The target is an Asp23/Gls24 family envelope stress response protein from Eubacteriales, possibly just one domain of it.

Target sequence: MAVVIRNKFGAIAVNRIVLNKMVIEQLLEMEDELILCNKKGMPIKKNPTPFIDSDYYDAVELTERKNGVRIKISIIVIINSGKNIADITEQIMDRIEENFELLKLDKPRKISIYIKGIKREEIEKRNIEVVRRNV

Starting nanobody, numbered sequentially along the chain: EVQLVESGGGLVQPGGSLRLSCAASDYIIRFFPMGWYRQAPGKGREFVAAITSRGSTDYADSVKGRFTISRDNSKNTVYLQMNSLRAEDTAVYYCAAGLSYSDSDLYWGQGTQVTVSS

Predicted structure:
Amino acid sequence: MAVVIRNKFGAIAVNRIVLNKMVIEQLLEMEDELILCNKKGMPIKKNPTPFIDSDYYDAVELTERKNGVRIKISIIVIINSGKNIADITEQIMDRIEENFELLKLDKPRKISIYIKGIKREEIEKRNIEVVRRNV
Amino acid sequence: EVQLVESGGGLVQPGGSLRLSCAASDYIIRFFPMGWYRQAPGKGREFVAAITSRGSTDYADSVKGRFTISRDNSKNTVYLQMNSLRAEDTAVYYCAAGLSYSDSDLYWGQGTQVTVSS
Repeated sequence: MAVVIRNKFGAIAVNRIVLNKMVIEQLLEMEDELILCNKKGMPIKKNPTPFIDSDYYDAVELTERKNGVRIKISIIVIINSGKNIADITEQIMDRIEENFELLKLDKPRKISIYIKGIKREEIEKRNIEVVRRNV
Repeated sequence: EVQLVESGGGLVQPGGSLRLSCAASDYIIRFFPMGWYRQAPGKGREFVAAITSRGSTDYADSVKGRFTISRDNSKNTVYLQMNSLRAEDTAVYYCAAGLSYSDSDLYWGQGTQVTVSS
């Protein structure tokens, strides 16, 4: 079933494949926080051009149902001292919901994030200054 | 349906500059990569440049250092700044949007002619 989006410039048919790619594009913007992987937890290689090939559909499954859209996401989370798994998963869900809102779509009925692995980034330096100044 | 409208083509001398614009009809385009292809007479379409939704760029080797792609999501527009133009840059330039994961599924504009001639 195609989803039709209408705005002041006209209408566009937004089908499952386009919505799925939109989700993938947003996740690829989080390359410092996650790596897309298949259901076996194997990282999906970065496409050498911006026009992404079909391998990324192995990481993101979008299903249209009568009661709403359902999204399954497979990732490896990249953790450093500043972010934990909860922060990263919340950011993913917030981005997806914001995108649907911008497109005038109901929020996804369900978003399932499957964390297939955890990658820890090591910090070699110890020169840290943390300052707060009130103005 | 998404529409892509190119403008800014024309006749220019070698070494000159042109700026192409591609306006998209729908804000959904801001979430997807956009780019430029070109087609010289008797040849297939060839990749020129692409830009992701967050601004990462890629260029064909033949245009690196001379062409710059940019986008303005507030205007839903992608630009191609073409400097140091050469005769081999003569082609119809097509705007493209990557709404799918295949080059065969790109959304295309109607094209704008660029002619580099002394």

All structures and binding effects described here are computed predictions, not measurements.

## Step 1: S100K

Ser100, in the binder's CDR3, hydrogen bonds through its backbone to target Lys21. With S100K, predicted affinity stays about level with the parent, and the substitution is not kept. Lys100 finds no lasting contact, and binder Thr52 loses its packing on target Pro50. The original bond does not use the serine side chain, which may explain why little depends on it.

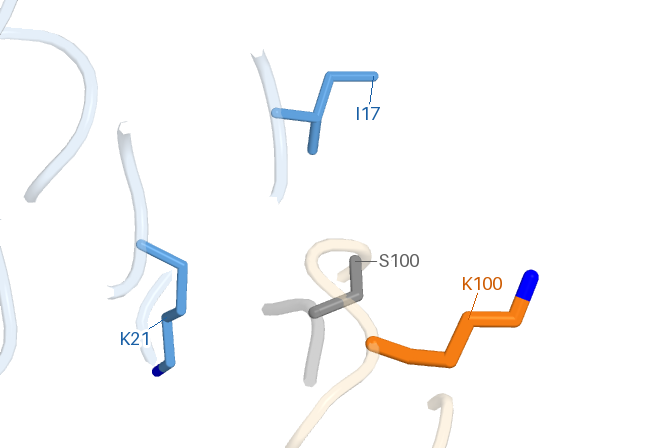
S100K beside target Ile17 and Lys21, with the old side chain gray, the new one orange and target residues blue. The close-ups each come from a single predicted structure, whose polar contacts are dashed; the text counts only contacts that most of the models share.

## Step 2: F31H

F31H replaces a CDR1 ring that lies against target Met22, Asn99, Leu102 and Leu103. The expected result is a large loss of binding, so Phe31 stays. The variant cannot be placed reliably on the target. Histidine is smaller and more polar, and probably covers this mostly hydrophobic patch poorly.

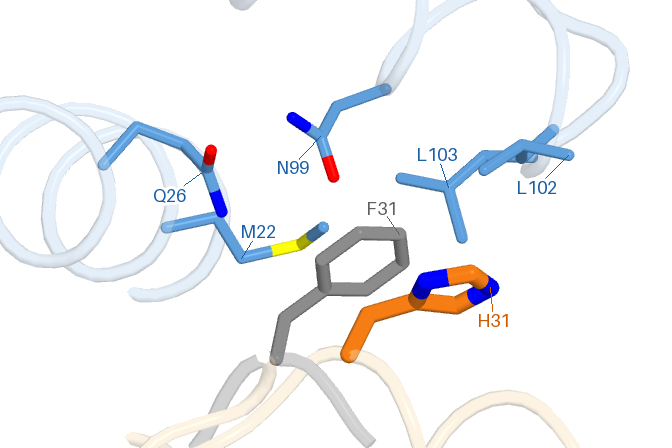
F31H with target Met22, Gln26, Asn99, Leu102 and Leu103.

## Step 3: A50Y and A97W

Binder Ala50, in CDR2, rests on target Pro50 and Phe51, while Ala97 in CDR3 only grazes that same Phe51. The prediction for A50Y with A97W is reduced binding, and both are dropped. No dependable pose emerges. Two large rings may crowd the space Phe51 occupies, though either could be responsible alone.

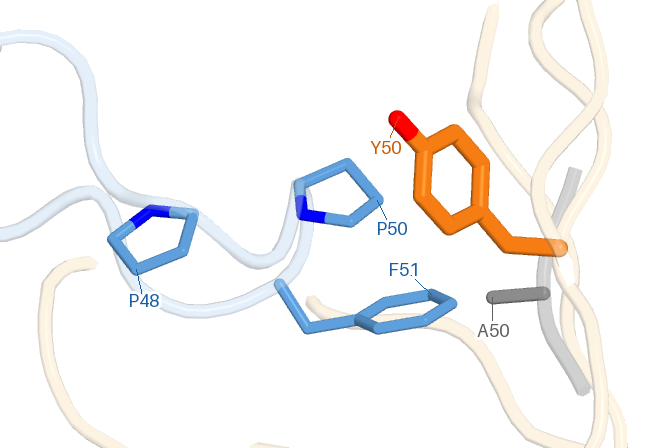
A50Y with target Pro48, Pro50 and Phe51.

## Step 4: Y27I

Tyr27 in CDR1 just brushes target Asn7. Y27I probably lowers affinity relative to the parent and is discarded. Its pose is uncertain, and such a faint original contact does not explain the loss. The tyrosine might help shape CDR1.

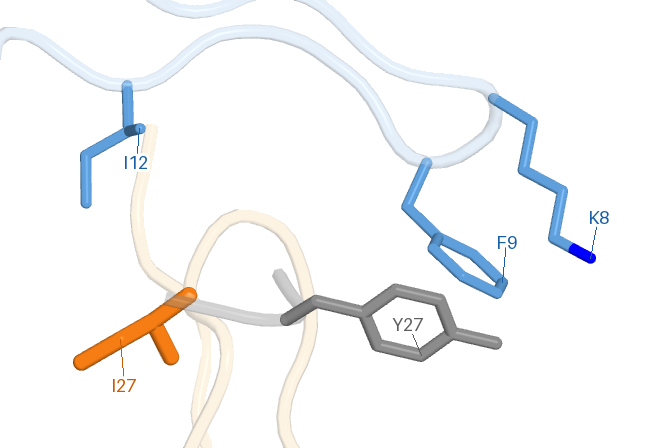
Y27I, laid onto the parent's pose, with target Lys8, Phe9 and Ile12.

## Step 5: R54D and Y101F

Arg54 in CDR2 lies against target Glu29 and hydrogen bonds to its backbone. Tyr101 in CDR3 contacts target Lys21, Ile24, Ile52, Asp53 and Tyr57. Together, R54D and Y101F sharply impair predicted binding, so neither is kept. The modelled complex is unreliable. Placing an aspartate beside Glu29 plausibly causes repulsion, but the missing tyrosine hydroxyl could also matter.

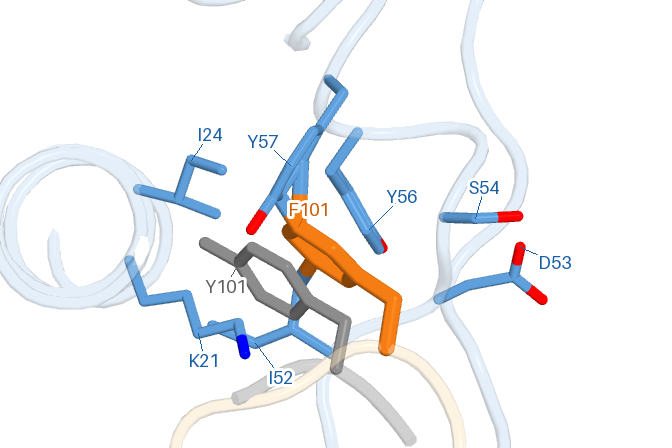
Y101F with target Lys21, Ile24, Ile52, Asp53, Ser54, Tyr56 and Tyr57.

## Step 6: F31Y and S100L

F31Y adds a hydroxyl to the ring on the target's Met22/Leu102/Leu103 patch, and S100L changes the residue whose backbone bonds to target Lys21. The computed verdict is much weaker binding, and the parent stands. There is no trustworthy pose to inspect. Since position 100 tolerates lysine, I suspect the hydroxyl, although leucine is not cleared.

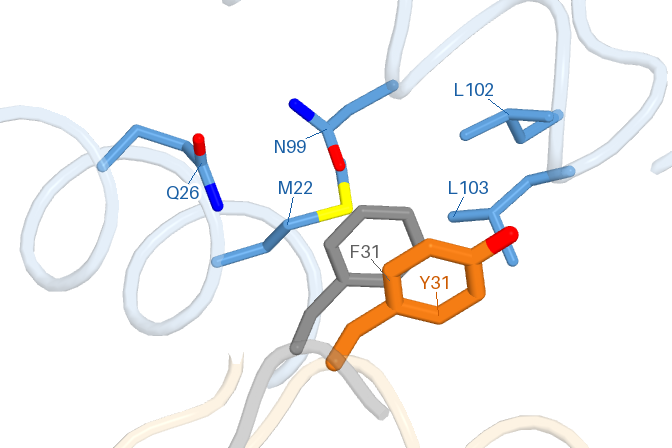
F31Y with target Met22, Gln26, Asn99, Leu102 and Leu103.

## Step 7: F32W

Phe32 in CDR1 sits against Val18, Lys21 and Met22 on a target helix. With F32W, affinity is expected to fall far below the parent, so Phe32 remains. The variant has no well-defined placement. The site may be fitted closely to a phenyl ring, leaving the larger indole a poor match.

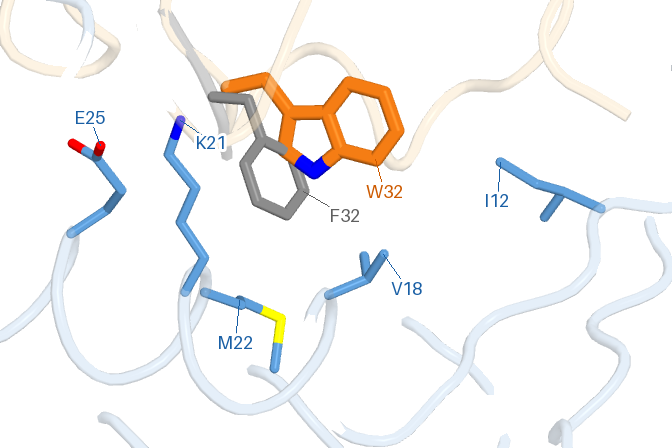
F32W, laid onto the parent's pose, with target Ile12, Val18, Lys21, Met22 and Glu25.

## Step 8: F32M

F32M puts a flexible hydrophobic chain in place of the ring on target Val18, Lys21 and Met22. Predicted binding suffers badly, and the substitution is rejected. Again the docking is uncertain. Hydrophobicity alone seems insufficient, perhaps because methionine lacks a flat, rigid face.

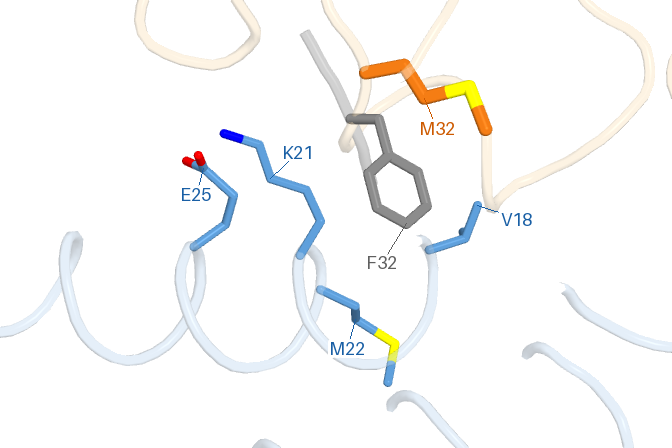
F32M with target Val18, Lys21, Met22 and Glu25.

## Step 9: F32Y and L99Q

F32Y adds a hydroxyl to the same ring, while L99Q makes a CDR3 residue polar where it lightly touches target Val18 and Lys21. The prediction is a steep drop in binding, and neither goes forward. No convincing pose results. This fits a selective site around binder position 32, but the glutamine's share cannot be separated out.

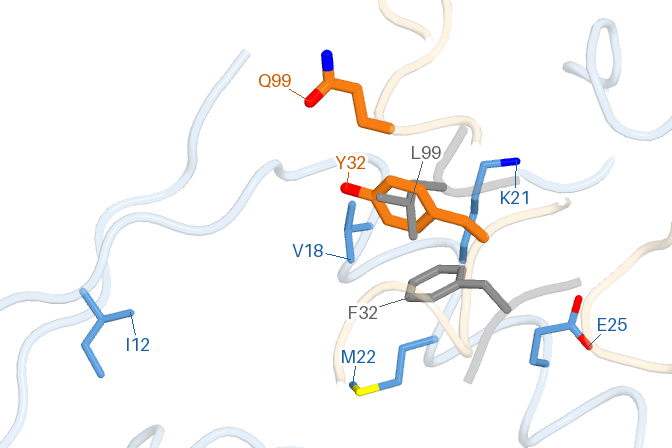
F32Y and L99Q with target Ile12, Val18, Lys21, Met22 and Glu25.

## Step 10: D26P and S100K

Asp26 in CDR1 hydrogen bonds to target Asn7 and leans on Ile12, and binder Ser100 makes its backbone bond to target Lys21. D26P with S100K probably leaves affinity about where it is, so the parent is retained.

Pro26 now rests on Asn7, while Lys100 keeps the backbone bond and reaches target Val18. Binder Pro33 and Leu99 gain packing on Lys21 and Val18 respectively, but binder Ile28 comes off target Leu103. These trades apparently cancel, suggesting that Asp26's hydrogen bond is dispensable.

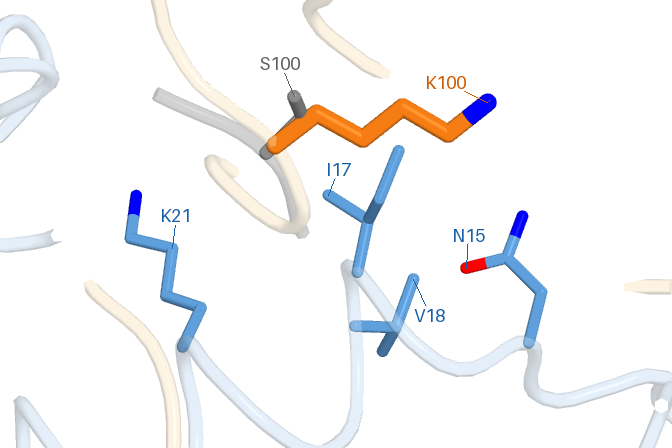
S100K with target Asn15, Ile17, Val18 and Lys21.

## Step 11: F31Y and L106F

Phe31 covers target Met22, Asn99, Leu102 and Leu103, and Leu106 in CDR3 contacts target Phe51. Combining F31Y and L106F greatly weakens modelled binding, and both are set aside. The pose is too doubtful to read. Both variants carrying Tyr31 fare badly, which points toward the hydroxyl without isolating it. Extra bulk beside Phe51 may also hurt.

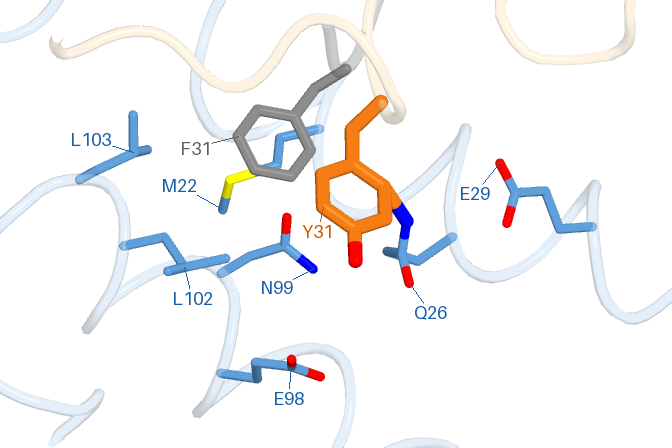
F31Y with target Met22, Gln26, Glu29, Glu98, Asn99, Leu102 and Leu103.

## Step 12: F32I

F32I offers a branched aliphatic side chain where the ring meets target Val18, Lys21 and Met22. The forecast is much poorer binding, so the starting design is still the parent. No clear binding geometry appears. With larger, flexible and branched replacements all costly, the site likely wants phenylalanine's particular shape.

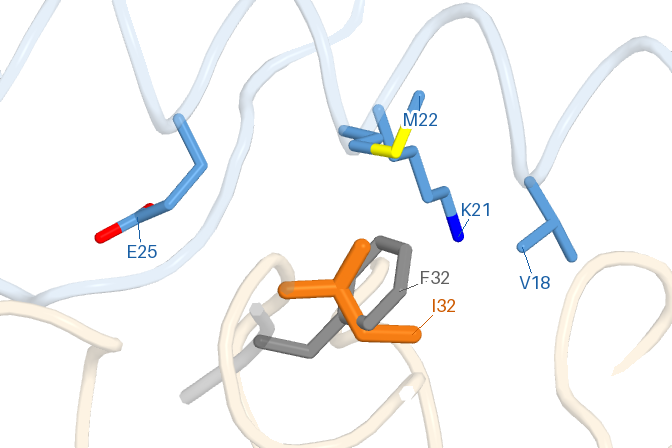
F32I with target Val18, Lys21, Met22 and Glu25.

## Step 13: D58K

Asp58 in CDR2 skims the target loop at Pro48, Thr49 and Pro50. With D58K, predicted affinity rises above the parent, and this variant becomes the new parent.

Lys58 itself only brushes Pro48 and Pro50, but the pose shifts. Binder Ser53 and Arg54 gain backbone hydrogen bonds to target Glu29, and Arg54 also bonds to target Gln26. Binder Tyr101 loses contact with target Lys21 and Tyr57. The benefit seems indirect: reversing the charge may help CDR2 settle against an acidic stretch of helix.

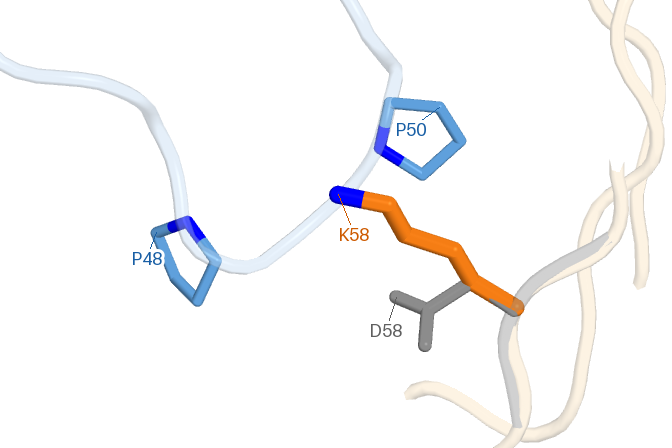
D58K with target Pro48 and Pro50, the old binder laid onto the new pose.

## Step 14: T52R and S102L

In the new parent, Thr52 of CDR2 hydrogen bonds to target Glu29 and lies against both Glu29 and Pro50. Ser102 in CDR3 has no persistent target contact. T52R with S102L enhances predicted binding, and both are carried forward.

Arg52 forms a salt bridge with target Glu25 and packs along Leu28, Glu29 and Pro50. Binder Ser53 trades a hydrogen bond to Glu29 for one to target Gln26, while Arg54 gains packing on Gln26 and a bond to target Asn99. Binder Leu99 leaves target Val18, and binder Leu102 makes no lasting contact. Arginine's long stem and positive tip suit this mixed nonpolar and acidic surface, making it the likelier contributor, though it is never tested alone.

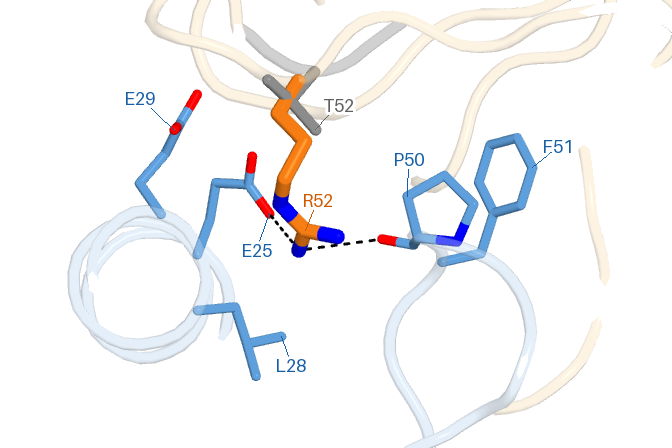
T52R with target Glu25, Leu28, Glu29, Pro50 and Phe51.

## Step 15: P33W and S53W

Pro33 in CDR1 nestles against target Glu25, Pro50 and Phe51. Ser53 in CDR2 touches Glu25 and hydrogen bonds to it and to target Gln26. The computed effect of P33W with S53W is far weaker binding, so neither is kept. The variant has no credible pose. Two indoles probably overfill these close contacts, and Ser53's hydroxyl is lost too.

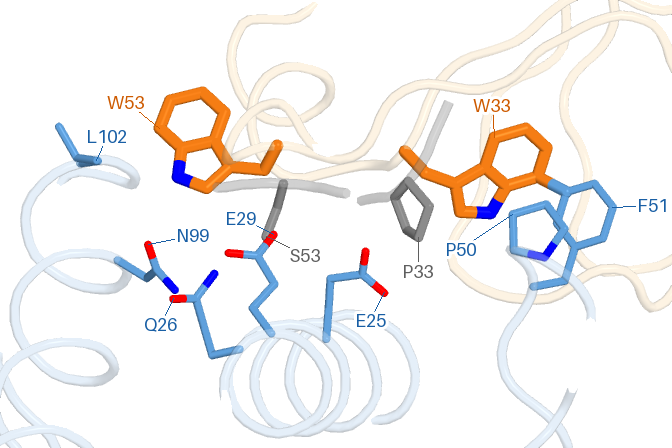
S53W and P33W with target Glu25, Gln26, Glu29, Pro50, Phe51, Asn99 and Leu102.

## What the target wants

The best design carries T52R, D58K and S102L. It is predicted to bind far better than the start, with moderate confidence in the modelled interface.

Final sequence: EVQLVESGGGLVQPGGSLRLSCAASDYIIRFFPMGWYRQAPGKGREFVAAIRSRGSTKYADSVKGRFTISRDNSKNTVYLQMNSLRAEDTAVYYCAAGLSYLDSDLYWGQGTQVTVSS

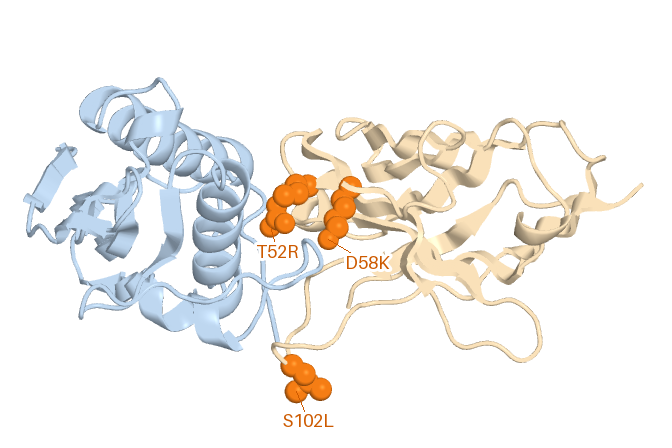
The whole final complex, with the target pale blue, the binder pale orange and side chains that differ from the start as orange spheres.

The predictions favor keeping binder Phe31 and Phe32 on the largely hydrophobic surface formed by target Val18, Met22, Leu102 and Leu103. Binder Tyr27 and Ile28 add packing there. Around target Pro50 and Phe51, they favor the existing fit of binder Pro33, Tyr37, Ala50 and Leu106.

In CDR2 they favor positive charge and small hydrogen-bonding residues. Binder Arg52 pairs with target Glu25, and Arg54 with target Glu98, despite lying near target Arg95. Binder Ser53 bonds to Glu25 and Gln26, Gly55 and Ser56 to Glu29, and Lys58 to the backbone of target Pro48.

Binder positions 26 and 100 appear to tolerate the proline and lysine tried there, without gain. The predictions argue against replacing either CDR1 phenylalanine or Tyr27. More tentatively, since the evidence comes mostly from paired substitutions, they also disfavor bulky rings near target Phe51 and Glu25, and acidic side chains facing Glu29.